Mutating a minibinder against an archaeal Grx4-family glutaredoxin

The starting design was a helical minibinder of 69 residues, modelled against a monothiol glutaredoxin of the Grx4 family from a Euryarchaeota archaeon. All structures and binding effects here were computed, not measured.

Target sequence: MTEFNWTPDELQAIVDEHLIVLFMKGTPEAPQCGFSNRAAQVLNQLAHPYASVNILTDRIAIPSVCQWSDFPTMPQVFVGGELIGGSDIALEMLQSGELKSMVSEARESRGMPGDWTQES

Starting design: DEEAEERLREVFYNAAKYAVREGLTPEEIEEVMRRALELWDIMAELGEPDPEDVYDYMAQEIFRIARRR

Backbone model:
């Protein structure tokens, strides 16, 4: 069984496989940092499913993610395989409506309906 | 104290390196640093100073500025 080694290929696979990915300290249910909590709350408010990756599970996780993304802090939010920023930027984009637009565009690029608020 | 001040200098240095790598102008770097110092002063007044929170602020501002181009 191949272990997860936080390589660029493995990290890229995660953000390509999931429309929205949050790299954070802790989990959305038990955040370990105020900034990580804010990012999780932003994504919860968006009401679109997202994957979360707890970078506290491995000593090499933070340096690996930061080196691969060229963004030197946590949390990190990815939409459609692209880094959009951390908690402050994600919050601003939610408030402006830009985050919803970006998710809609990413969904359409992957062959999904752009609007997800009617899904359930 | 002395350890927190040393760490603060270290995070400012690291943020400056990141800002230069991202192509920020000297004026943009100065403004980010000025705002970061204001945040630090506020946090110190409230009894909750943390150099890592200031670093996170700077990194996000640098990313945002670089992305606007």
């Amino acid at each position: 069984m191949t272990e997860f080694n936080w390589t660029p290929d493995e990290l890229q696979a995660i953000v390509d496989e999931h429309l929205i990915v949050l790299f954070m300290k802790g989990t959305p249910e038990a955040p370990q940092c105020g900034f990580s909590n804010r990012a999780a709350q932003v994504l919860n408010q968006l009401a679109h499913p997202y994957a979360s990756v707890n970078i506290l599970t491995d000593r090499i996780a933070i340096p690996s993610v930061c080196q691969w993304s060229d963004f030197p802090t946590m949390p990190q939010v990815f939409v459609g395989g692209e880094l959009i920023g951390g908690s402050d930027i994600a919050l601003e984009m939610l408030q402006s409506g830009e985050l919803k637009s970006m998710v809609s565009e990413a969904r359409e690029s992957r062959g999904m309906p752009g609007d997800w608020t009617q899904e359930s | 104290d002395e350890e927190a001040e040393e760490r603060l200098r270290e995070v400012f240095y690291n943020a400056a390196k990141y800002a230069v790598r991202e192509g920020l102008t000297p004026e943009e770097i100065e403004e980010v640093m000025r705002r970061a110092l204001e945040l630090w002063d506020i946090m110190a007044e409230l009894g909750e100073p943390d150099p890592e929170d200031v670093y996170d602020y700077m990194a996000q501002e640098i990313f945002r500025i670089a992305r606007r181009r």

Helix 3 of the binder made most of the contacts. Its Asp53 and Asp56 lay against the target's Phe35, while Tyr55, Ala59 and helix 1's Tyr18 gathered around the target's Pro72. The binder's Gln60 hydrogen-bonded to the backbone of target residues 87–89, and its Phe63, Arg64 and Arg67 covered the area around Ile84 and Ile89.

Below, Phe35 and all residues numbered 70 or higher belong to the target, and the rest to the binder. Each candidate was made from, and compared with, the best design so far, called the reference.

1. Gln60Tyr reduced predicted binding. Gln60, on helix 3, had hydrogen-bonded to the target backbone at Ser87, Asp88 and Ile89. The tyrosine candidate could not be placed reliably, so it is only an inference that a bulky ring suited this polar site poorly.

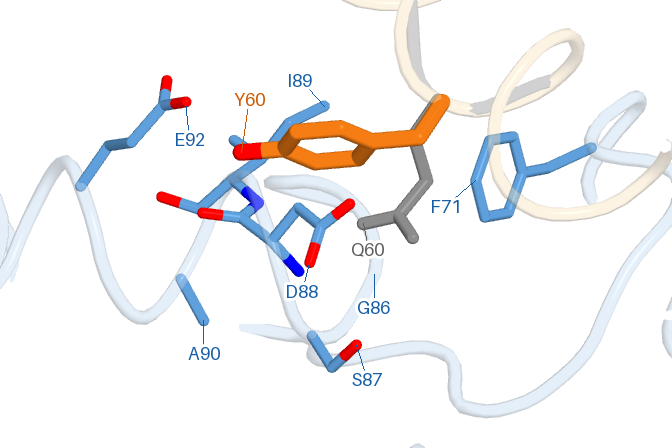
Gln60Tyr laid onto the earlier pose near target residues 86–90, with the old side chain gray, the new one orange and the target blue. Here and below, any dashes link polar atoms that lie close in one sampled model; some don't hold up in repeat predictions, and the text doesn't count them.

2. Asp56Ile increased predicted affinity and became the reference. This helix 3 position gave up a hydrogen bond to Thr73 for nonpolar contact with both Thr73 and Phe35. Tyr55 also reached Thr73, and Ala59 reached Phe71. A hydrocarbon side chain probably suited the Phe35 ring better than a partly buried carboxylate did.

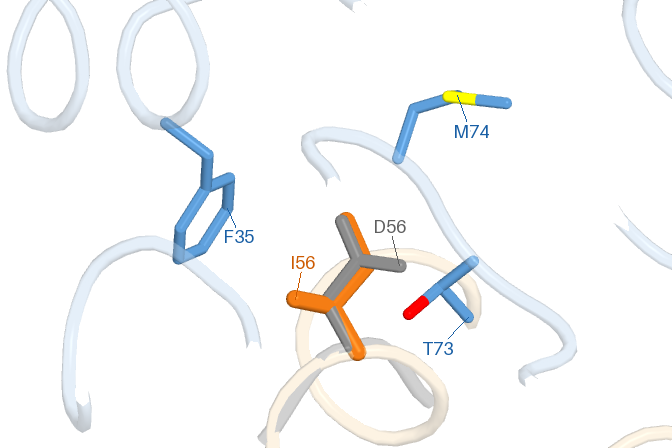
Asp56Ile with the target's Phe35, Thr73 and Met74.

3. Arg21Gln with Phe63Trp underperformed in silico. Arg21, on helix 1, had only grazed Asp70, whereas Phe63 had rested against Phe71, the Leu83–Gly85 strand and Ile89. Tryptophan may have been too large there, but without a trustworthy pose or separate candidates, neither mutation could be blamed.

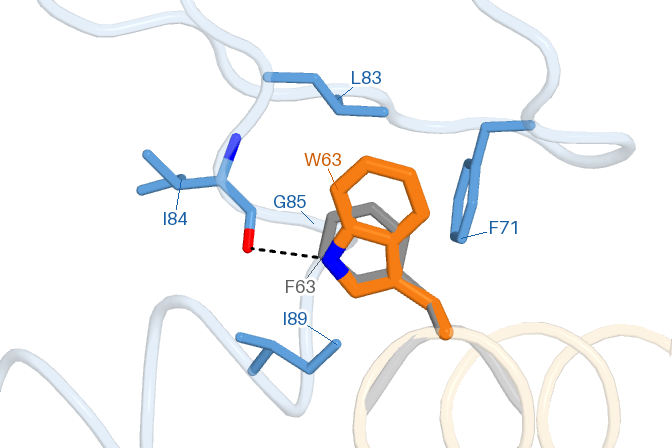
Phe63Trp with the target's Phe71, Leu83, Ile84, Gly85 and Ile89.

4. With Gln60Glu, predicted binding improved, and the mutation was kept. Glutamate retained the backbone hydrogen bonds to residues 87–89 and added Gly86, though it exchanged a hydrogen bond to the Asp88 side chain for a nearby like charge. These residues begin a target helix, where exposed backbone NH groups typically welcome a carboxylate. That attraction plausibly outweighed the repulsion.

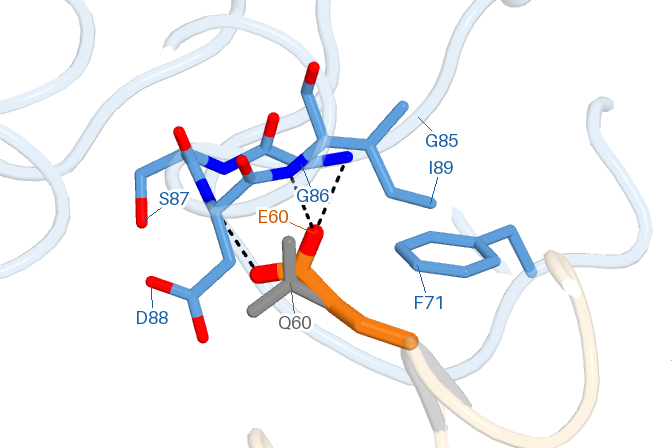
Gln60Glu beside the target's Gly86, Ser87, Asp88 and Ile89.

5. Arg21Lys left predicted binding essentially unchanged and was not kept. Arg21 by now formed a salt bridge with Asp70, and lysine did the same, so the two cations seemed interchangeable. The binder's Glu22 no longer sat close to the like charge of Asp70, but this brought no evident benefit.

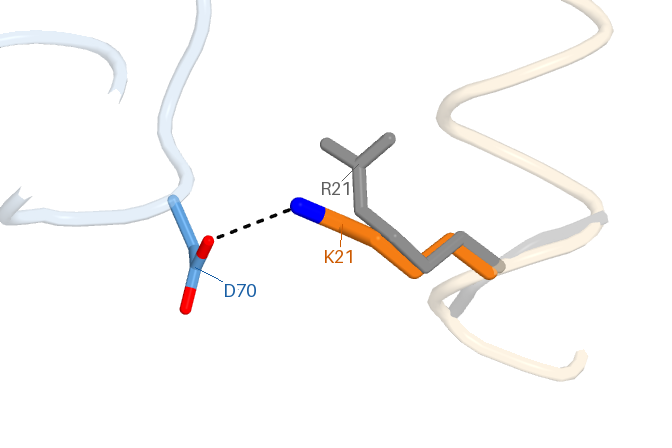
Arg21Lys with the target's Asp70.

6. Tyr55Trp with Arg64Gln decreased predicted affinity. Tryptophan touched Pro72 and Thr73 as tyrosine had. Gln64 stayed against Ile89, but arginine's salt bridge to Glu92 became a neutral hydrogen bond, and Ala59 lost Phe71. Either the missing charge pair or the larger ring could have been responsible.

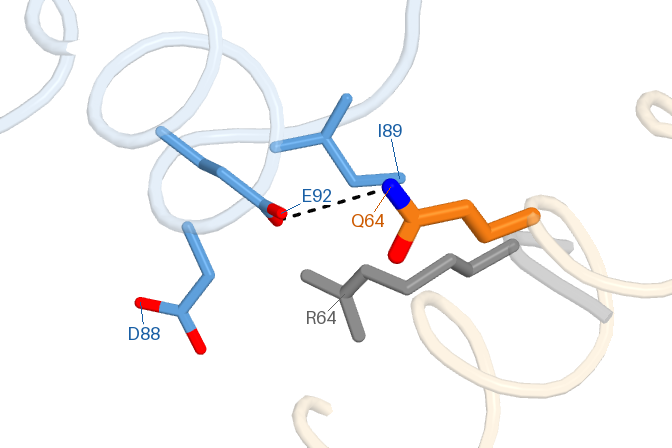
Arg64Gln with the target's Asp88, Ile89 and Glu92.

7. Arg21Tyr performed about as well as the reference in silico, so arginine stayed. Tyrosine replaced the salt bridge by lying against Asp70 and hydrogen-bonding to it, and Glu22 again lost its proximity to that acid. Position 21 apparently did not need a positive charge.

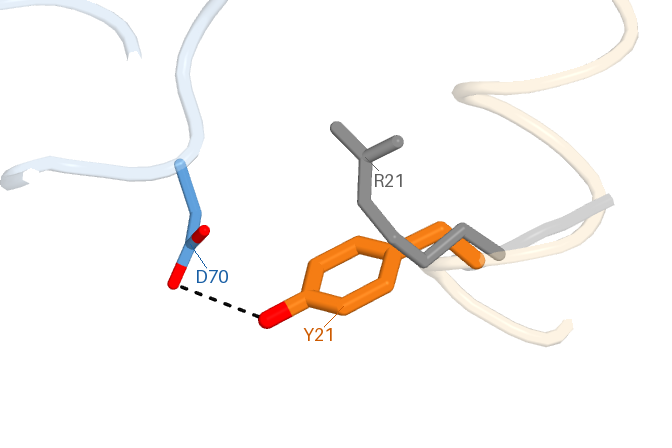
Arg21Tyr with the target's Asp70.

8. Asp53Ala outperformed the reference in silico and replaced it. Both side chains touched Phe35 from the early part of helix 3, so the contacts alone did not explain the gain. As at position 56, taking a carboxylate away from the aromatic ring may have lowered the cost of shedding water.

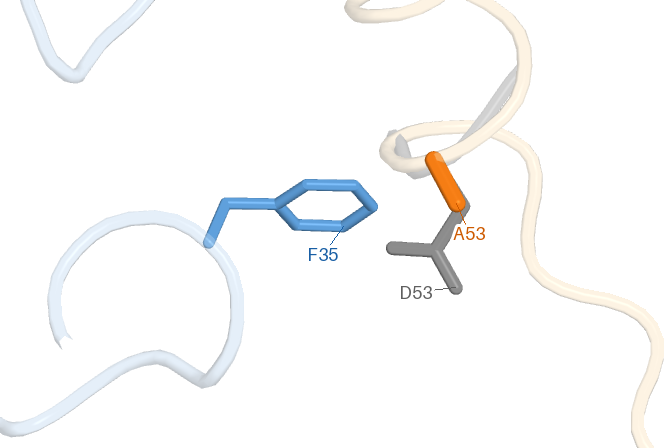
Asp53Ala with the target's Phe35.

9. Predicted affinity fell with Ile56Thr. Threonine still met Phe35 but no longer reached Thr73. Ala59 also lost Thr73, and Arg67 lost its hydrogen bond to the Ile84 backbone. Threonine is branched like isoleucine but smaller and more polar, and it probably filled the space less well.

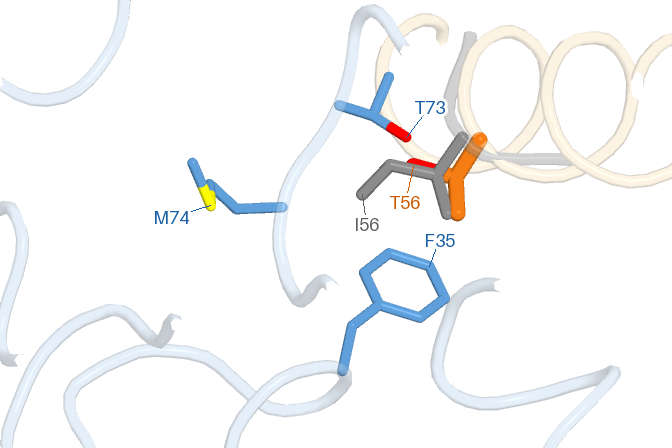
Ile56Thr with the target's Phe35, Thr73 and Met74.

10. Tyr55Lys with Glu60Asn sharply reduced predicted binding. Lysine kept Thr73 but lost the contact that the tyrosine ring had made with Pro72. Asparagine, shorter and uncharged, held the Gly86 backbone but not that of residues 87–89. Both losses looked costly, though their shares could not be separated.

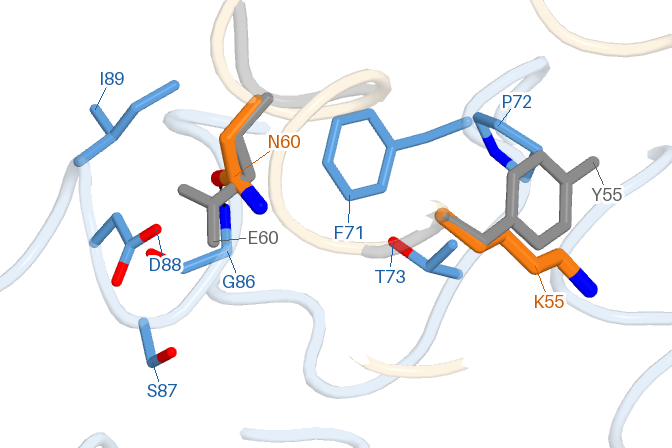
Glu60Asn and Tyr55Lys with the target's Pro72, Thr73 and residues 86–89.

11. Glu22Asp with Ile56Leu underperformed by a wide margin in silico. Position 22, on helix 1, still held a negative charge near Asp70, and leucine still touched Phe35 and Thr73, although Ala59 lost Thr73. Such small contact changes did not account for the drop. Leucine's different branching may have mattered, but it was never tested alone.

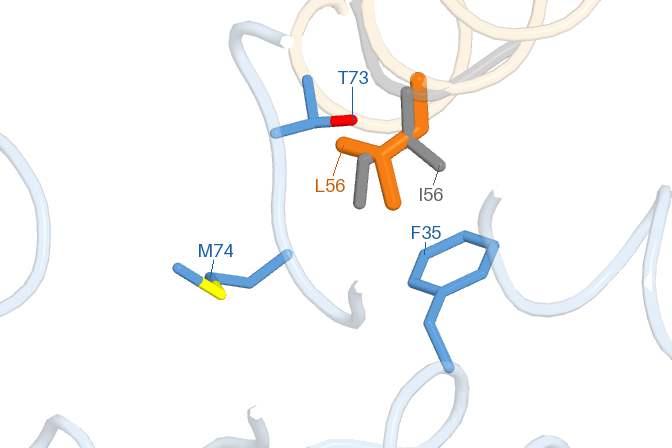
Ile56Leu with the target's Phe35, Thr73 and Met74.

12. Tyr55Phe made no real difference to predicted affinity, and tyrosine was retained. Phenylalanine covered Pro72 and Thr73 in the same way, although Ala59 slipped off Thr73. The ring, a common partner for proline, seemed to be the useful part, with the hydroxyl dispensable.

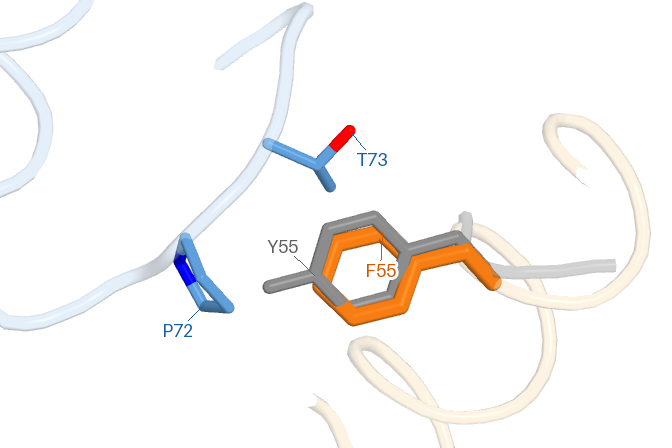
Tyr55Phe with the target's Pro72 and Thr73.

13. Predicted binding held steady with Phe63Leu, which was not adopted. Leucine kept Phe71 and Ile89 but fell short of the Leu83–Gly85 strand. Meanwhile Tyr18 gained contact with Phe71 and Arg67 settled against Ile84, so neighbouring side chains may have compensated for the smaller hydrophobe.

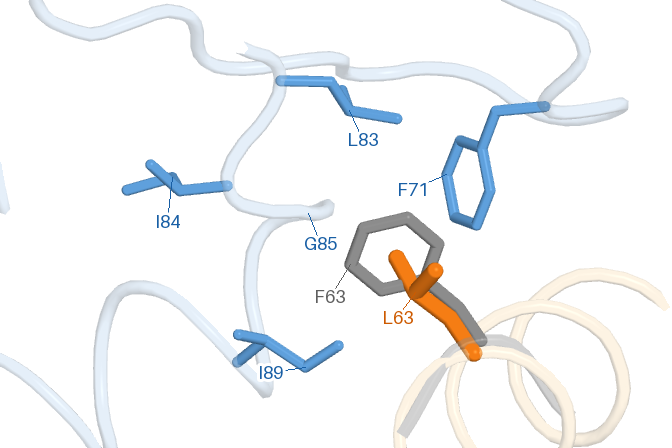
Phe63Leu with the target's Phe71, Leu83, Ile84, Gly85 and Ile89.

14. Glu60Ala greatly decreased predicted affinity. Alanine only touched Ile89, and all of glutamate's backbone hydrogen bonds were gone. Removing the like charge beside Asp88 did not make up for them, nor did Glu22 moving clear of Asp70. This single mutation pointed to position 60 as an anchor.

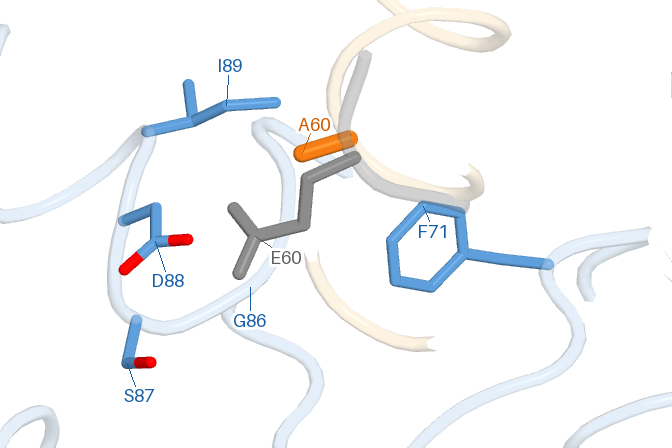
Glu60Ala with the target's Phe71 and residues 86–89.

15. Tyr18Met left predicted binding much reduced. Tyr18 had reached from helix 1 to Pro72, and the methionine candidate gave no dependable pose. A flexible chain perhaps could not substitute for a flat ring against proline, and the tyrosine hydroxyl may have mattered too.

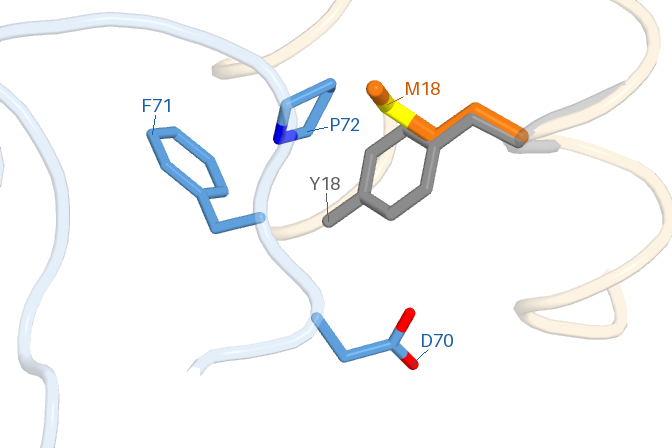
Tyr18Met laid onto the earlier pose beside the target's Asp70, Phe71 and Pro72.

16. Glu60Trp fell far below the reference in silico. As with tyrosine here, the binding arrangement was too uncertain to read. An indole cannot accept backbone hydrogen bonds as a carboxylate does, and it probably crowded the site as well.

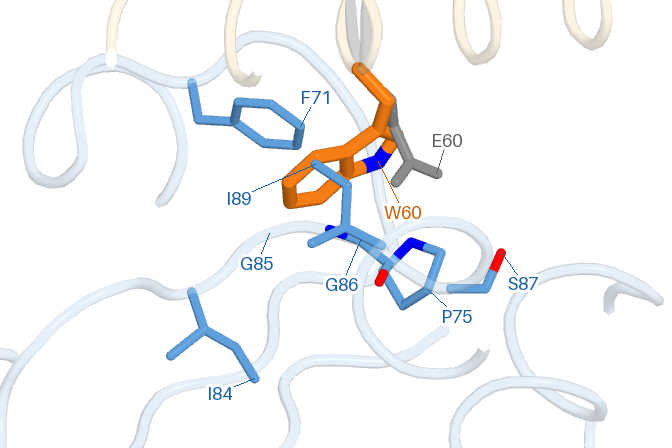
Glu60Trp laid onto the earlier pose near the target's Phe71, Pro75, residues 84–87 and Ile89.

17. Glu22Gln with Leu39Lys increased predicted affinity, and both were carried forward. Gln22 turned a like-charge encounter with Asp70 into a hydrogen bond, and Tyr18 gained Phe71. Position 39, on helix 2, made no consistent target contact before or after. The new hydrogen bond was the more obvious explanation, but an indirect effect of Lys39 could not be excluded.

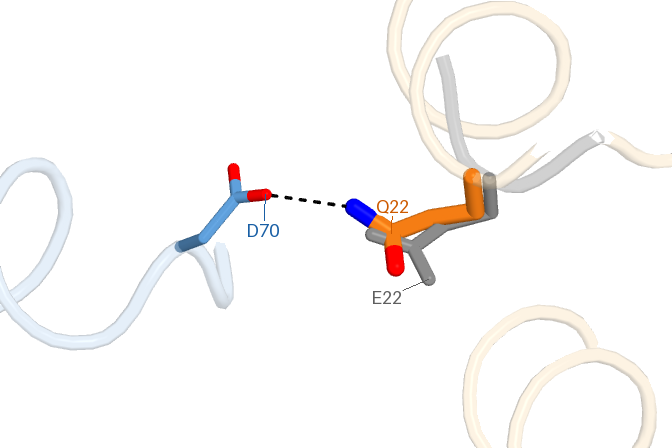
Glu22Gln with the target's Asp70.

18. Arg67Leu left predicted binding about the same and was set aside. Arginine, near the end of helix 3, had hydrogen-bonded to the Ile84 backbone, whereas leucine found no lasting partner. That peripheral bond seemed to contribute little.

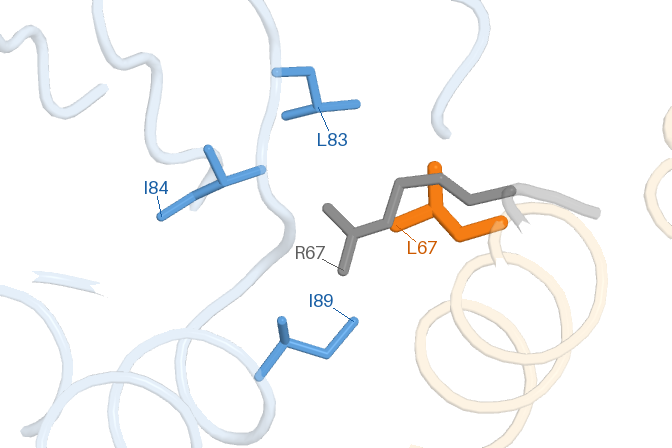
Arg67Leu with the target's Leu83, Ile84 and Ile89.

The best design was candidate 17, carrying Glu22Gln, Leu39Lys, Asp53Ala, Asp56Ile and Gln60Glu. It far outperformed the starting design in silico, and its interface was predicted with confidence.

Final design: DEEAEERLREVFYNAAKYAVRQGLTPEEIEEVMRRALEKWDIMAELGEPDPEAVYIYMAEEIFRIARRR

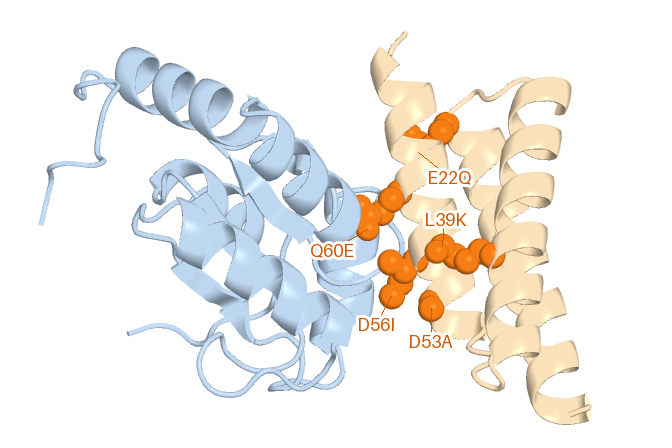
The final complex, with the target pale blue, the binder pale orange and side chains that differ from the start as orange spheres.

For this target, the predictions favored a glutamate at binder position 60, facing the backbone of Gly86–Ile89. Glutamine served less well, and alanine and large aromatics were disfavored. Beside the target's Phe35, they preferred nonpolar residues to aspartate: alanine at 53, and isoleucine at 56, where threonine also fell short. Around Pro72 they favored keeping the rings, with tyrosine rather than methionine at 18 and either tyrosine or phenylalanine at 55.

Position 63 accepted phenylalanine or leucine against Phe71 and Ile89, while positions 21 and 67 tolerated the replacements tested singly. On the weaker evidence of paired mutations, the predictions also favored a neutral hydrogen-bonding residue over an acid at 22, opposite Asp70, and keeping Arg64 opposite Glu92.